User: How can a nanobody cover a greasy helical patch while satisfying the charged side chains and exposed backbone around it? My target is a DUF2795 domain-containing protein from Labedella.

Target: MTGADDRETETTRYLDDIAVFARGIAFPAARSDLLLQAILAHATPRLIGELRSLPDSVFADADALRGALRDR

Starting nanobody: QVQLQESGGGLVQAGGSLRLSCAASGNTSSILATGWYRQAPGKEREFVASISRRGSTNYADSVKGRFTISRDNAKNTVYLQMNSLKPEDTAVYYCAVVTRNPYNPSGFDEYWGQGTQVTVSS

Reply: The starting design sets Val98 against target Leu36, Ile39 and Leu40, and Phe108 against target Ile39, Ile48 and Arg52, while its Asn58 hydrogen-bonds to a target loop. Numbering is sequential along each chain, with no antibody scheme. All structures and binding effects here are computed, not measured.

User: What happens with the binder swaps Asn58→Lys and Glu110→Ser?

Reply: The pair ranks far lower. Asn58 in CDR2 normally bonds to the backbone of target Ala26 and Pro28, and Glu110 in CDR3 to target His42. The variant has no reliable pose, and losing either polar anchor could be responsible.

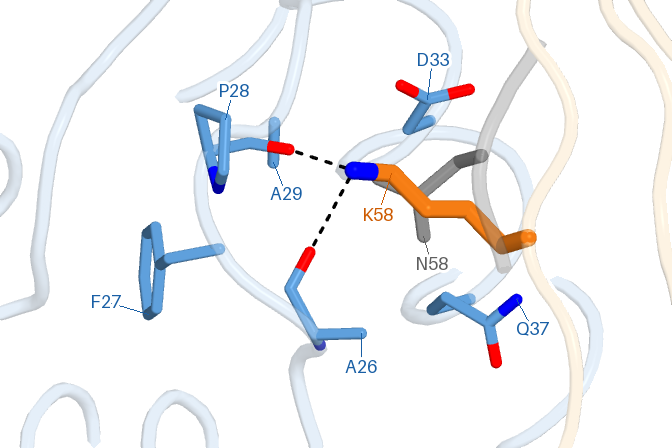
Asn58→Lys near target Ala26, Pro28 and Asp33, with the old side chain gray, the new one orange and target residues blue. Only one of the repeated predictions is pictured each time, with dashes for its possible hydrogen bonds; the text follows the consensus of the predictions, so the two can differ.

User: And Gly107→Asp in CDR3?

Reply: Predicted binding is reduced. Gly107 has no consistent target contact and the variant's placement is uncertain, so contacts don't explain this. The loop may need glycine's flexibility.

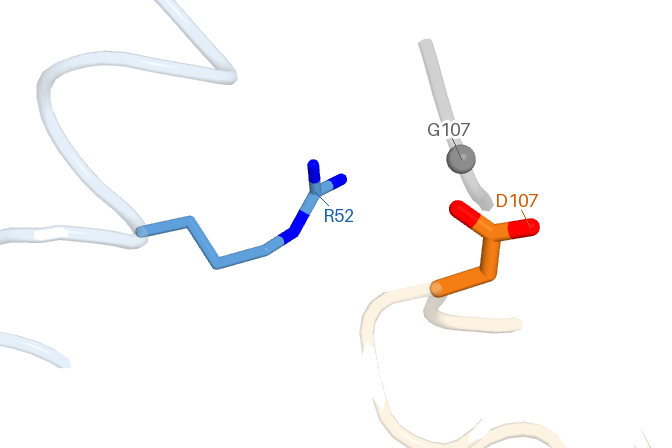
Gly107→Asp with target Arg52.

User: What about Ala33→Val with Ser106→Arg?

Reply: They come out behind in the prediction. Ala33 in CDR1 rests on target Leu36, while Ser106 in CDR3 grazes target Pro45 and Ile48. Either larger side chain might crowd the interface, though no dependable pose shows it.

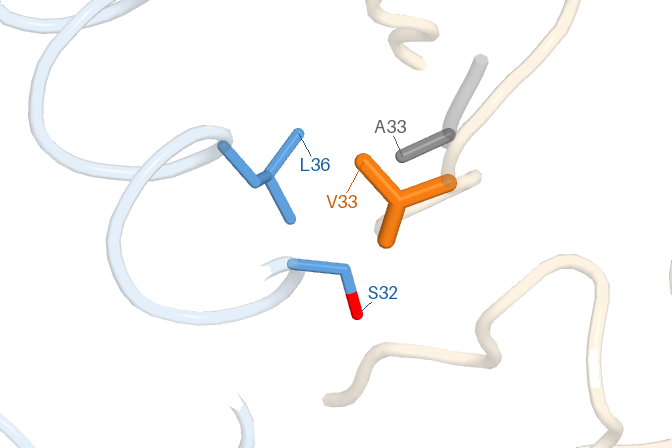
Ala33→Val beside target Ser32 and Leu36.

User: Suppose the round combines Arg54→Ser and Ser106→Gly?

Reply: That ranks lower. It removes the CDR2 arginine that forms a salt bridge with target Asp56, and glycine may loosen CDR3. The new arrangement is unresolved, and the two effects can't be separated.

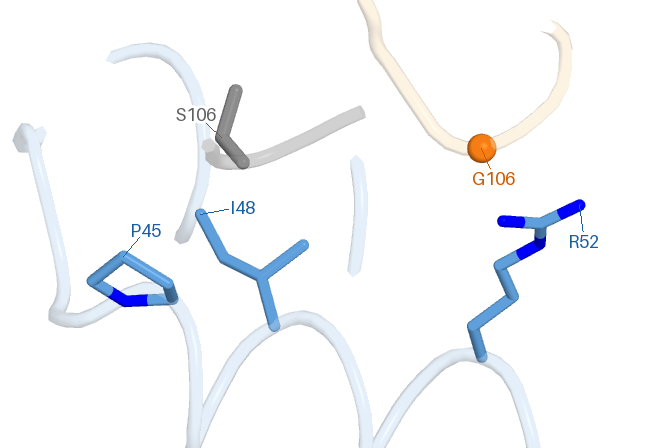
Ser106→Gly, overlaid on the earlier pose, near target Pro45, Ile48 and Arg52.

User: How does Tyr103→Gly fare?

Reply: Predicted binding is essentially unchanged. Neither residue holds a steady contact from this CDR3 position, which suggests the ring contributes little. The starting design remains the running best.

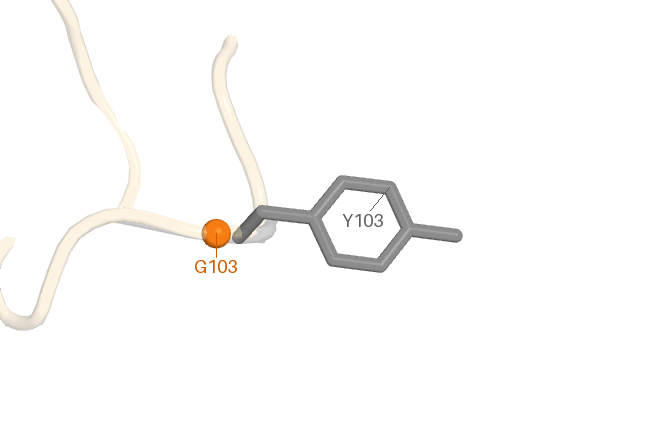
Tyr103→Gly, with no target residue close enough to draw.

User: And Phe108→Met?

Reply: It is predicted to be very damaging. Phenylalanine spans target Ile39, Ile48 and Arg52, whereas methionine yields no convincing complex. A flexible hydrophobic chain apparently cannot replace a broad, rigid ring here.

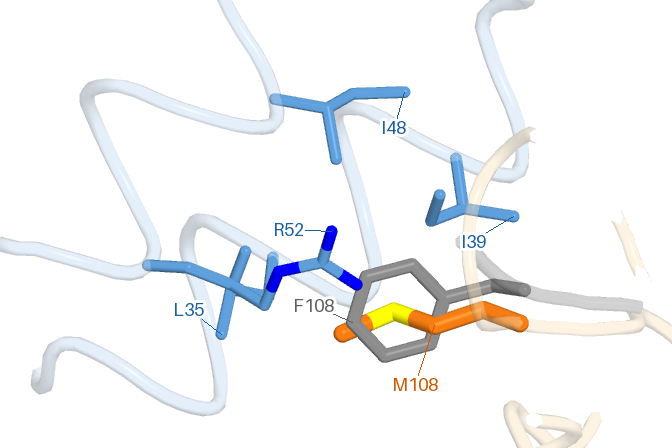
Phe108→Met among target Leu35, Ile39, Ile48 and Arg52.

User: What do Val98→Ile and Ser106→Gly do together?

Reply: They rank lower. Val98 sits on the target's central hydrophobic patch, where an extra carbon may not fit, but the variant can't be placed reliably. Ser106→Gly has now appeared in two losing pairs and could also be the cause.

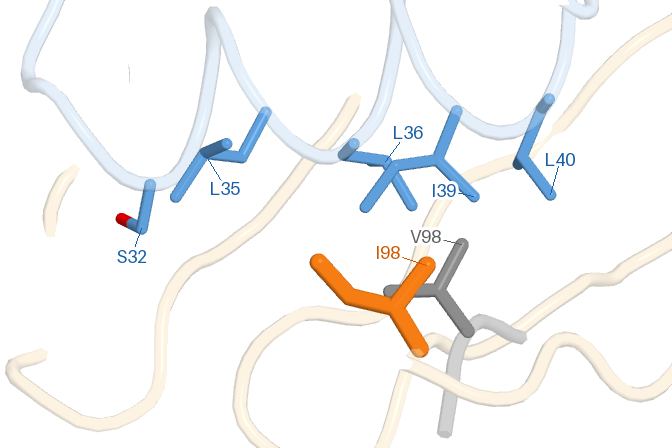
Val98→Ile facing target Leu36, Ile39 and Leu40.

User: What about Gly35→Ser with Asn58→Leu?

Reply: Predicted binding is greatly reduced. Gly35 in CDR1 just brushes target Leu36, perhaps leaving little room, and leucine's side chain cannot make asparagine's hydrogen bonds to the target backbone. Without a trustworthy pose, both explanations remain inferences.

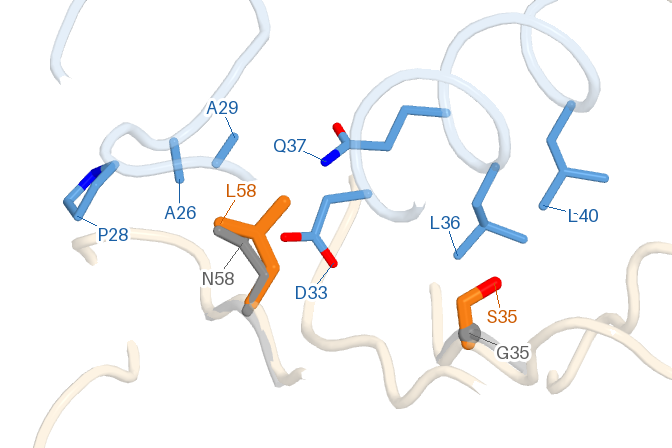
Asn58→Leu and Gly35→Ser, overlaid on the earlier pose, near target Ala26, Pro28, Asp33 and Leu36.

User: And Ala33→Ser?

Reply: It ranks far higher and becomes the running best. Serine lies against target Leu36 just as alanine does, while two hydrogen bonds disappear: binder Ser50 to target Asp33, and binder Lys64 to the backbone of target Phe27. These contacts don't explain the gain, though a small polar group may suit the edge of the patch.

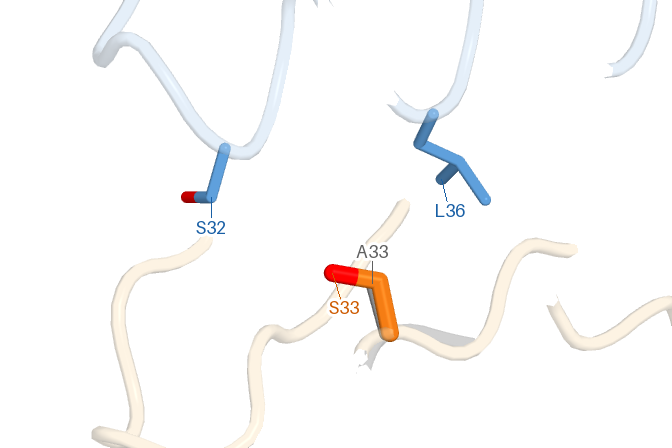
Ala33→Ser beside target Ser32 and Leu36.

User: With Ser33 carried forward, what does Ser50→Trp do?

Reply: It comes out far behind in the prediction. Ser50 in CDR2 only skims target Asp33 and Leu36, and the variant finds no clear docking arrangement. Tryptophan is probably too bulky for that space.

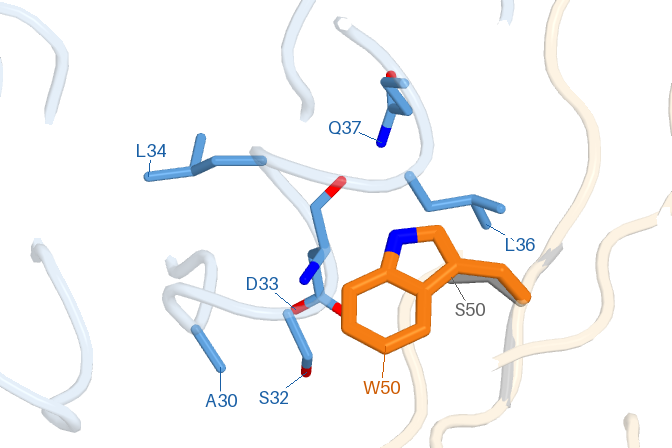
Ser50→Trp, overlaid on the earlier pose, near target Asp33, Leu36 and Gln37.

User: What about Ser33→Ala with Arg54→Asp?

Reply: This ranks far lower. Alanine still meets target Leu36, and binder Ser50 regains its hydrogen bond. However, Asp54 loses the salt bridge to target Asp56, and binder Asn58 releases target Pro28. Undoing the serine gain could explain the drop by itself, so the cost of the charge reversal is unclear.

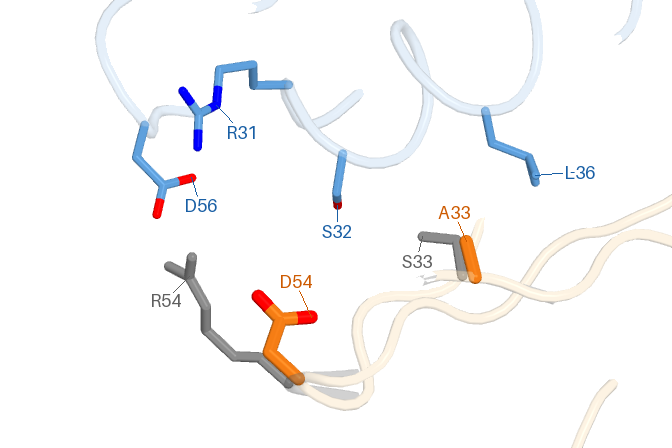
Ser33→Ala and Arg54→Asp with target Arg31, Ser32, Leu36 and Asp56.

User: And Gly35→Ala with Phe108→Leu?

Reply: Predicted binding is sharply reduced. Alanine adds bulk near target Leu36, and leucine removes the ring lying on target Ile39 and Ile48. No credible pose emerges. The result fits the methionine round, although either swap could contribute.

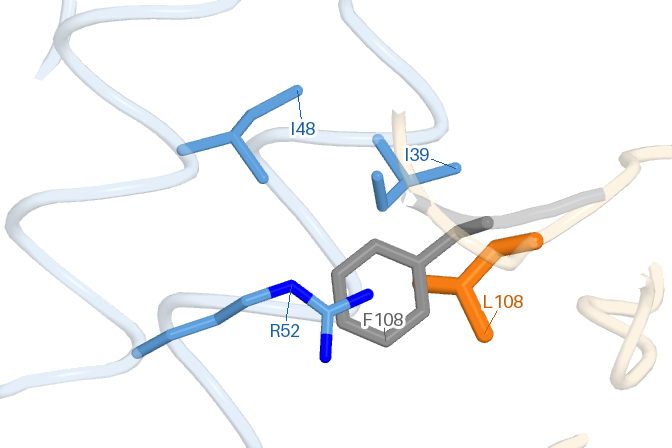
Phe108→Leu near target Ile39, Ile48 and Arg52.

User: How about Ser52→Gln in CDR2?

Reply: It ranks lower. Serine hardly reaches target Ser32, whereas glutamine rests against it and hydrogen-bonds to target Asp33. Binder Phe47 also gains contact with target Ala26, but binder Asn58 loses its bond to target Pro28. The added contacts may not repay the cost of fixing a longer side chain in place.

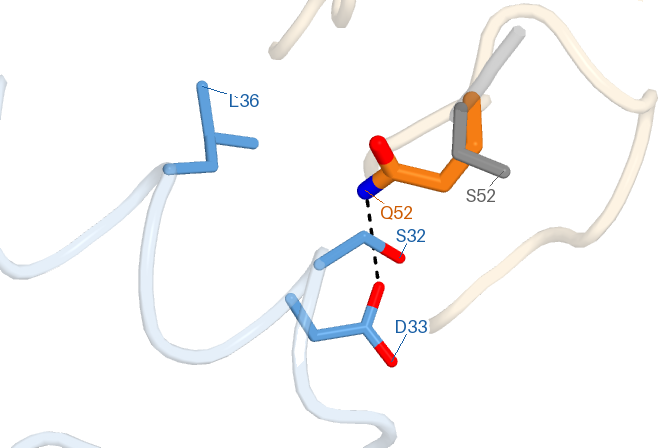
Ser52→Gln beside target Ser32, Asp33 and Leu36.

User: What happens with Ser56→Arg and Phe108→Tyr?

Reply: They come out ahead in the prediction, and both join the running best. Where serine makes only glancing contact, Arg56 in CDR2 forms a salt bridge with target Asp33, lies against target Ala30 and bonds to the backbone of target Pro28. Tyr108 keeps a ring on target Ile39 and Ile48 while adding a hydrogen bond to target Arg52, which binder Arg100 now leans on.

Meanwhile, binder Arg54 loses its salt bridge, and binder Asn58 its bond to target Pro28. Both swaps plausibly suit the polar rim, but neither can be credited alone.

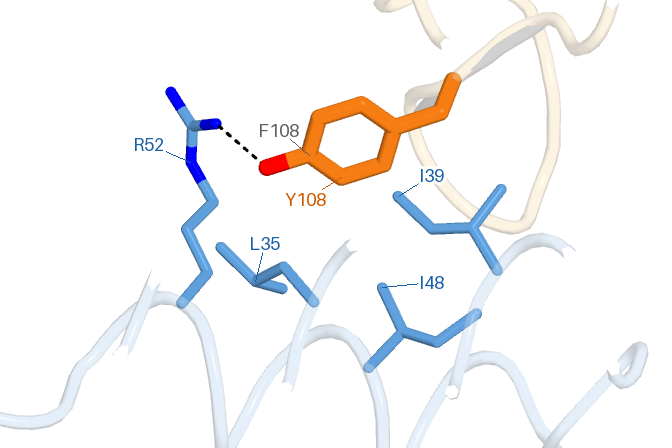
Phe108→Tyr among target Leu35, Ile39, Ile48 and Arg52.

User: And Asn58→Tyr on that design?

Reply: It is predicted to be severely damaging. Asn58 bonds to the backbone of target Ala26 and nestles against target Asp33, while tyrosine leaves the complex poorly defined. This swap isolates the position and, in line with the lysine and leucine rounds, suggests that a compact amide fits best.

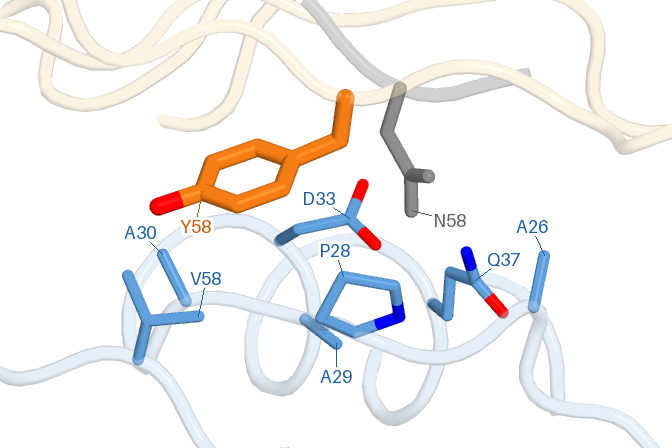
Asn58→Tyr near target Ala26, Pro28 and Asp33.

User: What about Ser33→Thr with Arg100→Tyr?

Reply: The pair ranks lower. Threonine still touches target Leu36. Tyr100 removes a positive charge close to target Arg52, but makes no lasting contact itself. Binder Tyr108 loses its hydrogen bond and binder Pro105 leaves target Pro45, while framework Tyr37 and Phe47 gain contacts with target Gln37 and Ala26, respectively. Disturbing CDR3 may outweigh any relief of repulsion, or threonine's extra methyl may fit poorly.

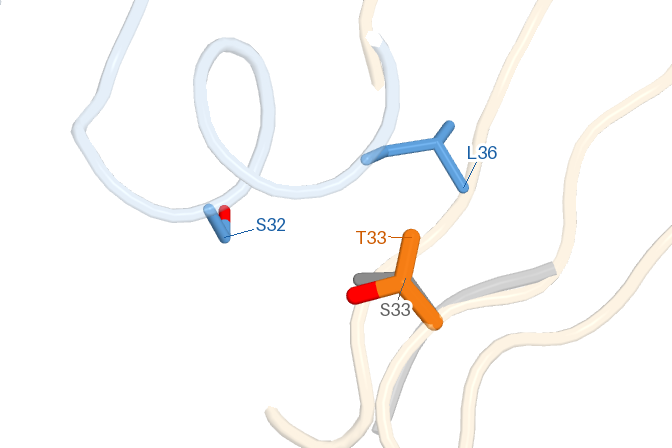
Ser33→Thr beside target Ser32 and Leu36.

User: And Ser50→Asp with Arg54→Lys?

Reply: Predicted binding is heavily reduced. Arg54 has no stable contact in the running best, while Ser50 sits near target Asp33, where another carboxylate could be repelled. That is tentative, since the swaps come together and the variant's pose is uncertain.

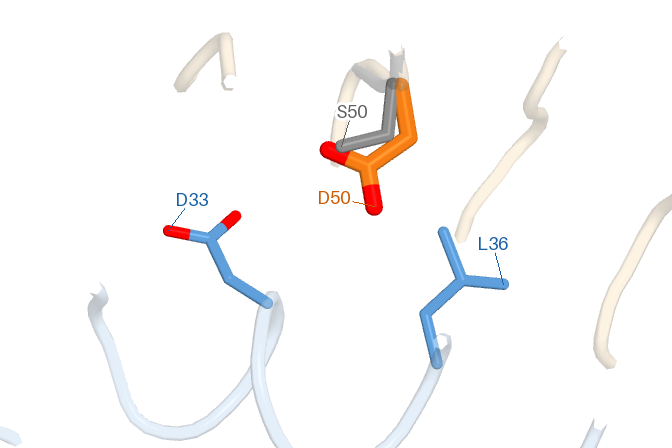
Ser50→Asp, overlaid on the earlier pose, near target Asp33 and Leu36.

User: Which design is best overall?

Reply: The one carrying Ala33→Ser, Ser56→Arg and Phe108→Tyr. It ranks far higher than the start, and its interface is confidently predicted.

Final nanobody: QVQLQESGGGLVQAGGSLRLSCAASGNTSSILSTGWYRQAPGKEREFVASISRRGRTNYADSVKGRFTISRDNAKNTVYLQMNSLKPEDTAVYYCAVVTRNPYNPSGYDEYWGQGTQVTVSS

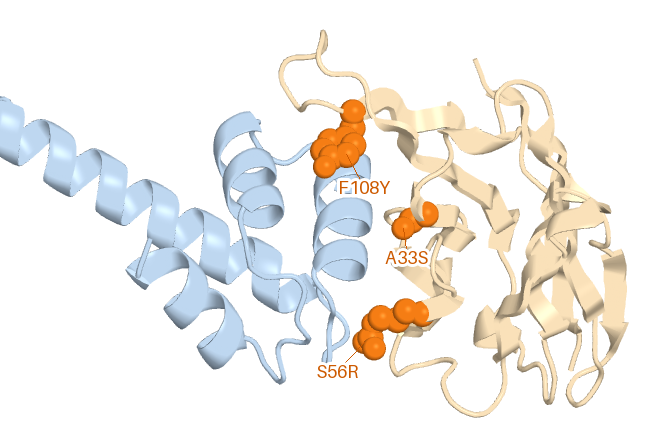
The final complex, with the target pale blue, the binder pale orange and side chains that differ from the start as orange spheres.

User: So what does this target want from a binder?

Reply: The predictions favor a covered hydrophobic center with well-matched polar groups around it. Binder Tyr37, Ala96, Val98 and Trp112 surround target Leu40, and Glu110 bonds to target His42. Binder position 108 appears to need an aromatic ring over target Ile39 and Ile48, with tyrosine also bonding to target Arg52. Near target Asp33 and the preceding loop, the favored binder residues are a compact Asn58 and a positive Arg56. Serine at binder position 33, against target Leu36, gives the clearest single gain.

The predictions argue against replacing the binder's Asn58 or Gly107, removing its ring at 108, lengthening its Ser52, or putting bulk, and possibly negative charge, at its position 50. Extra contacts alone do not ensure better predicted binding.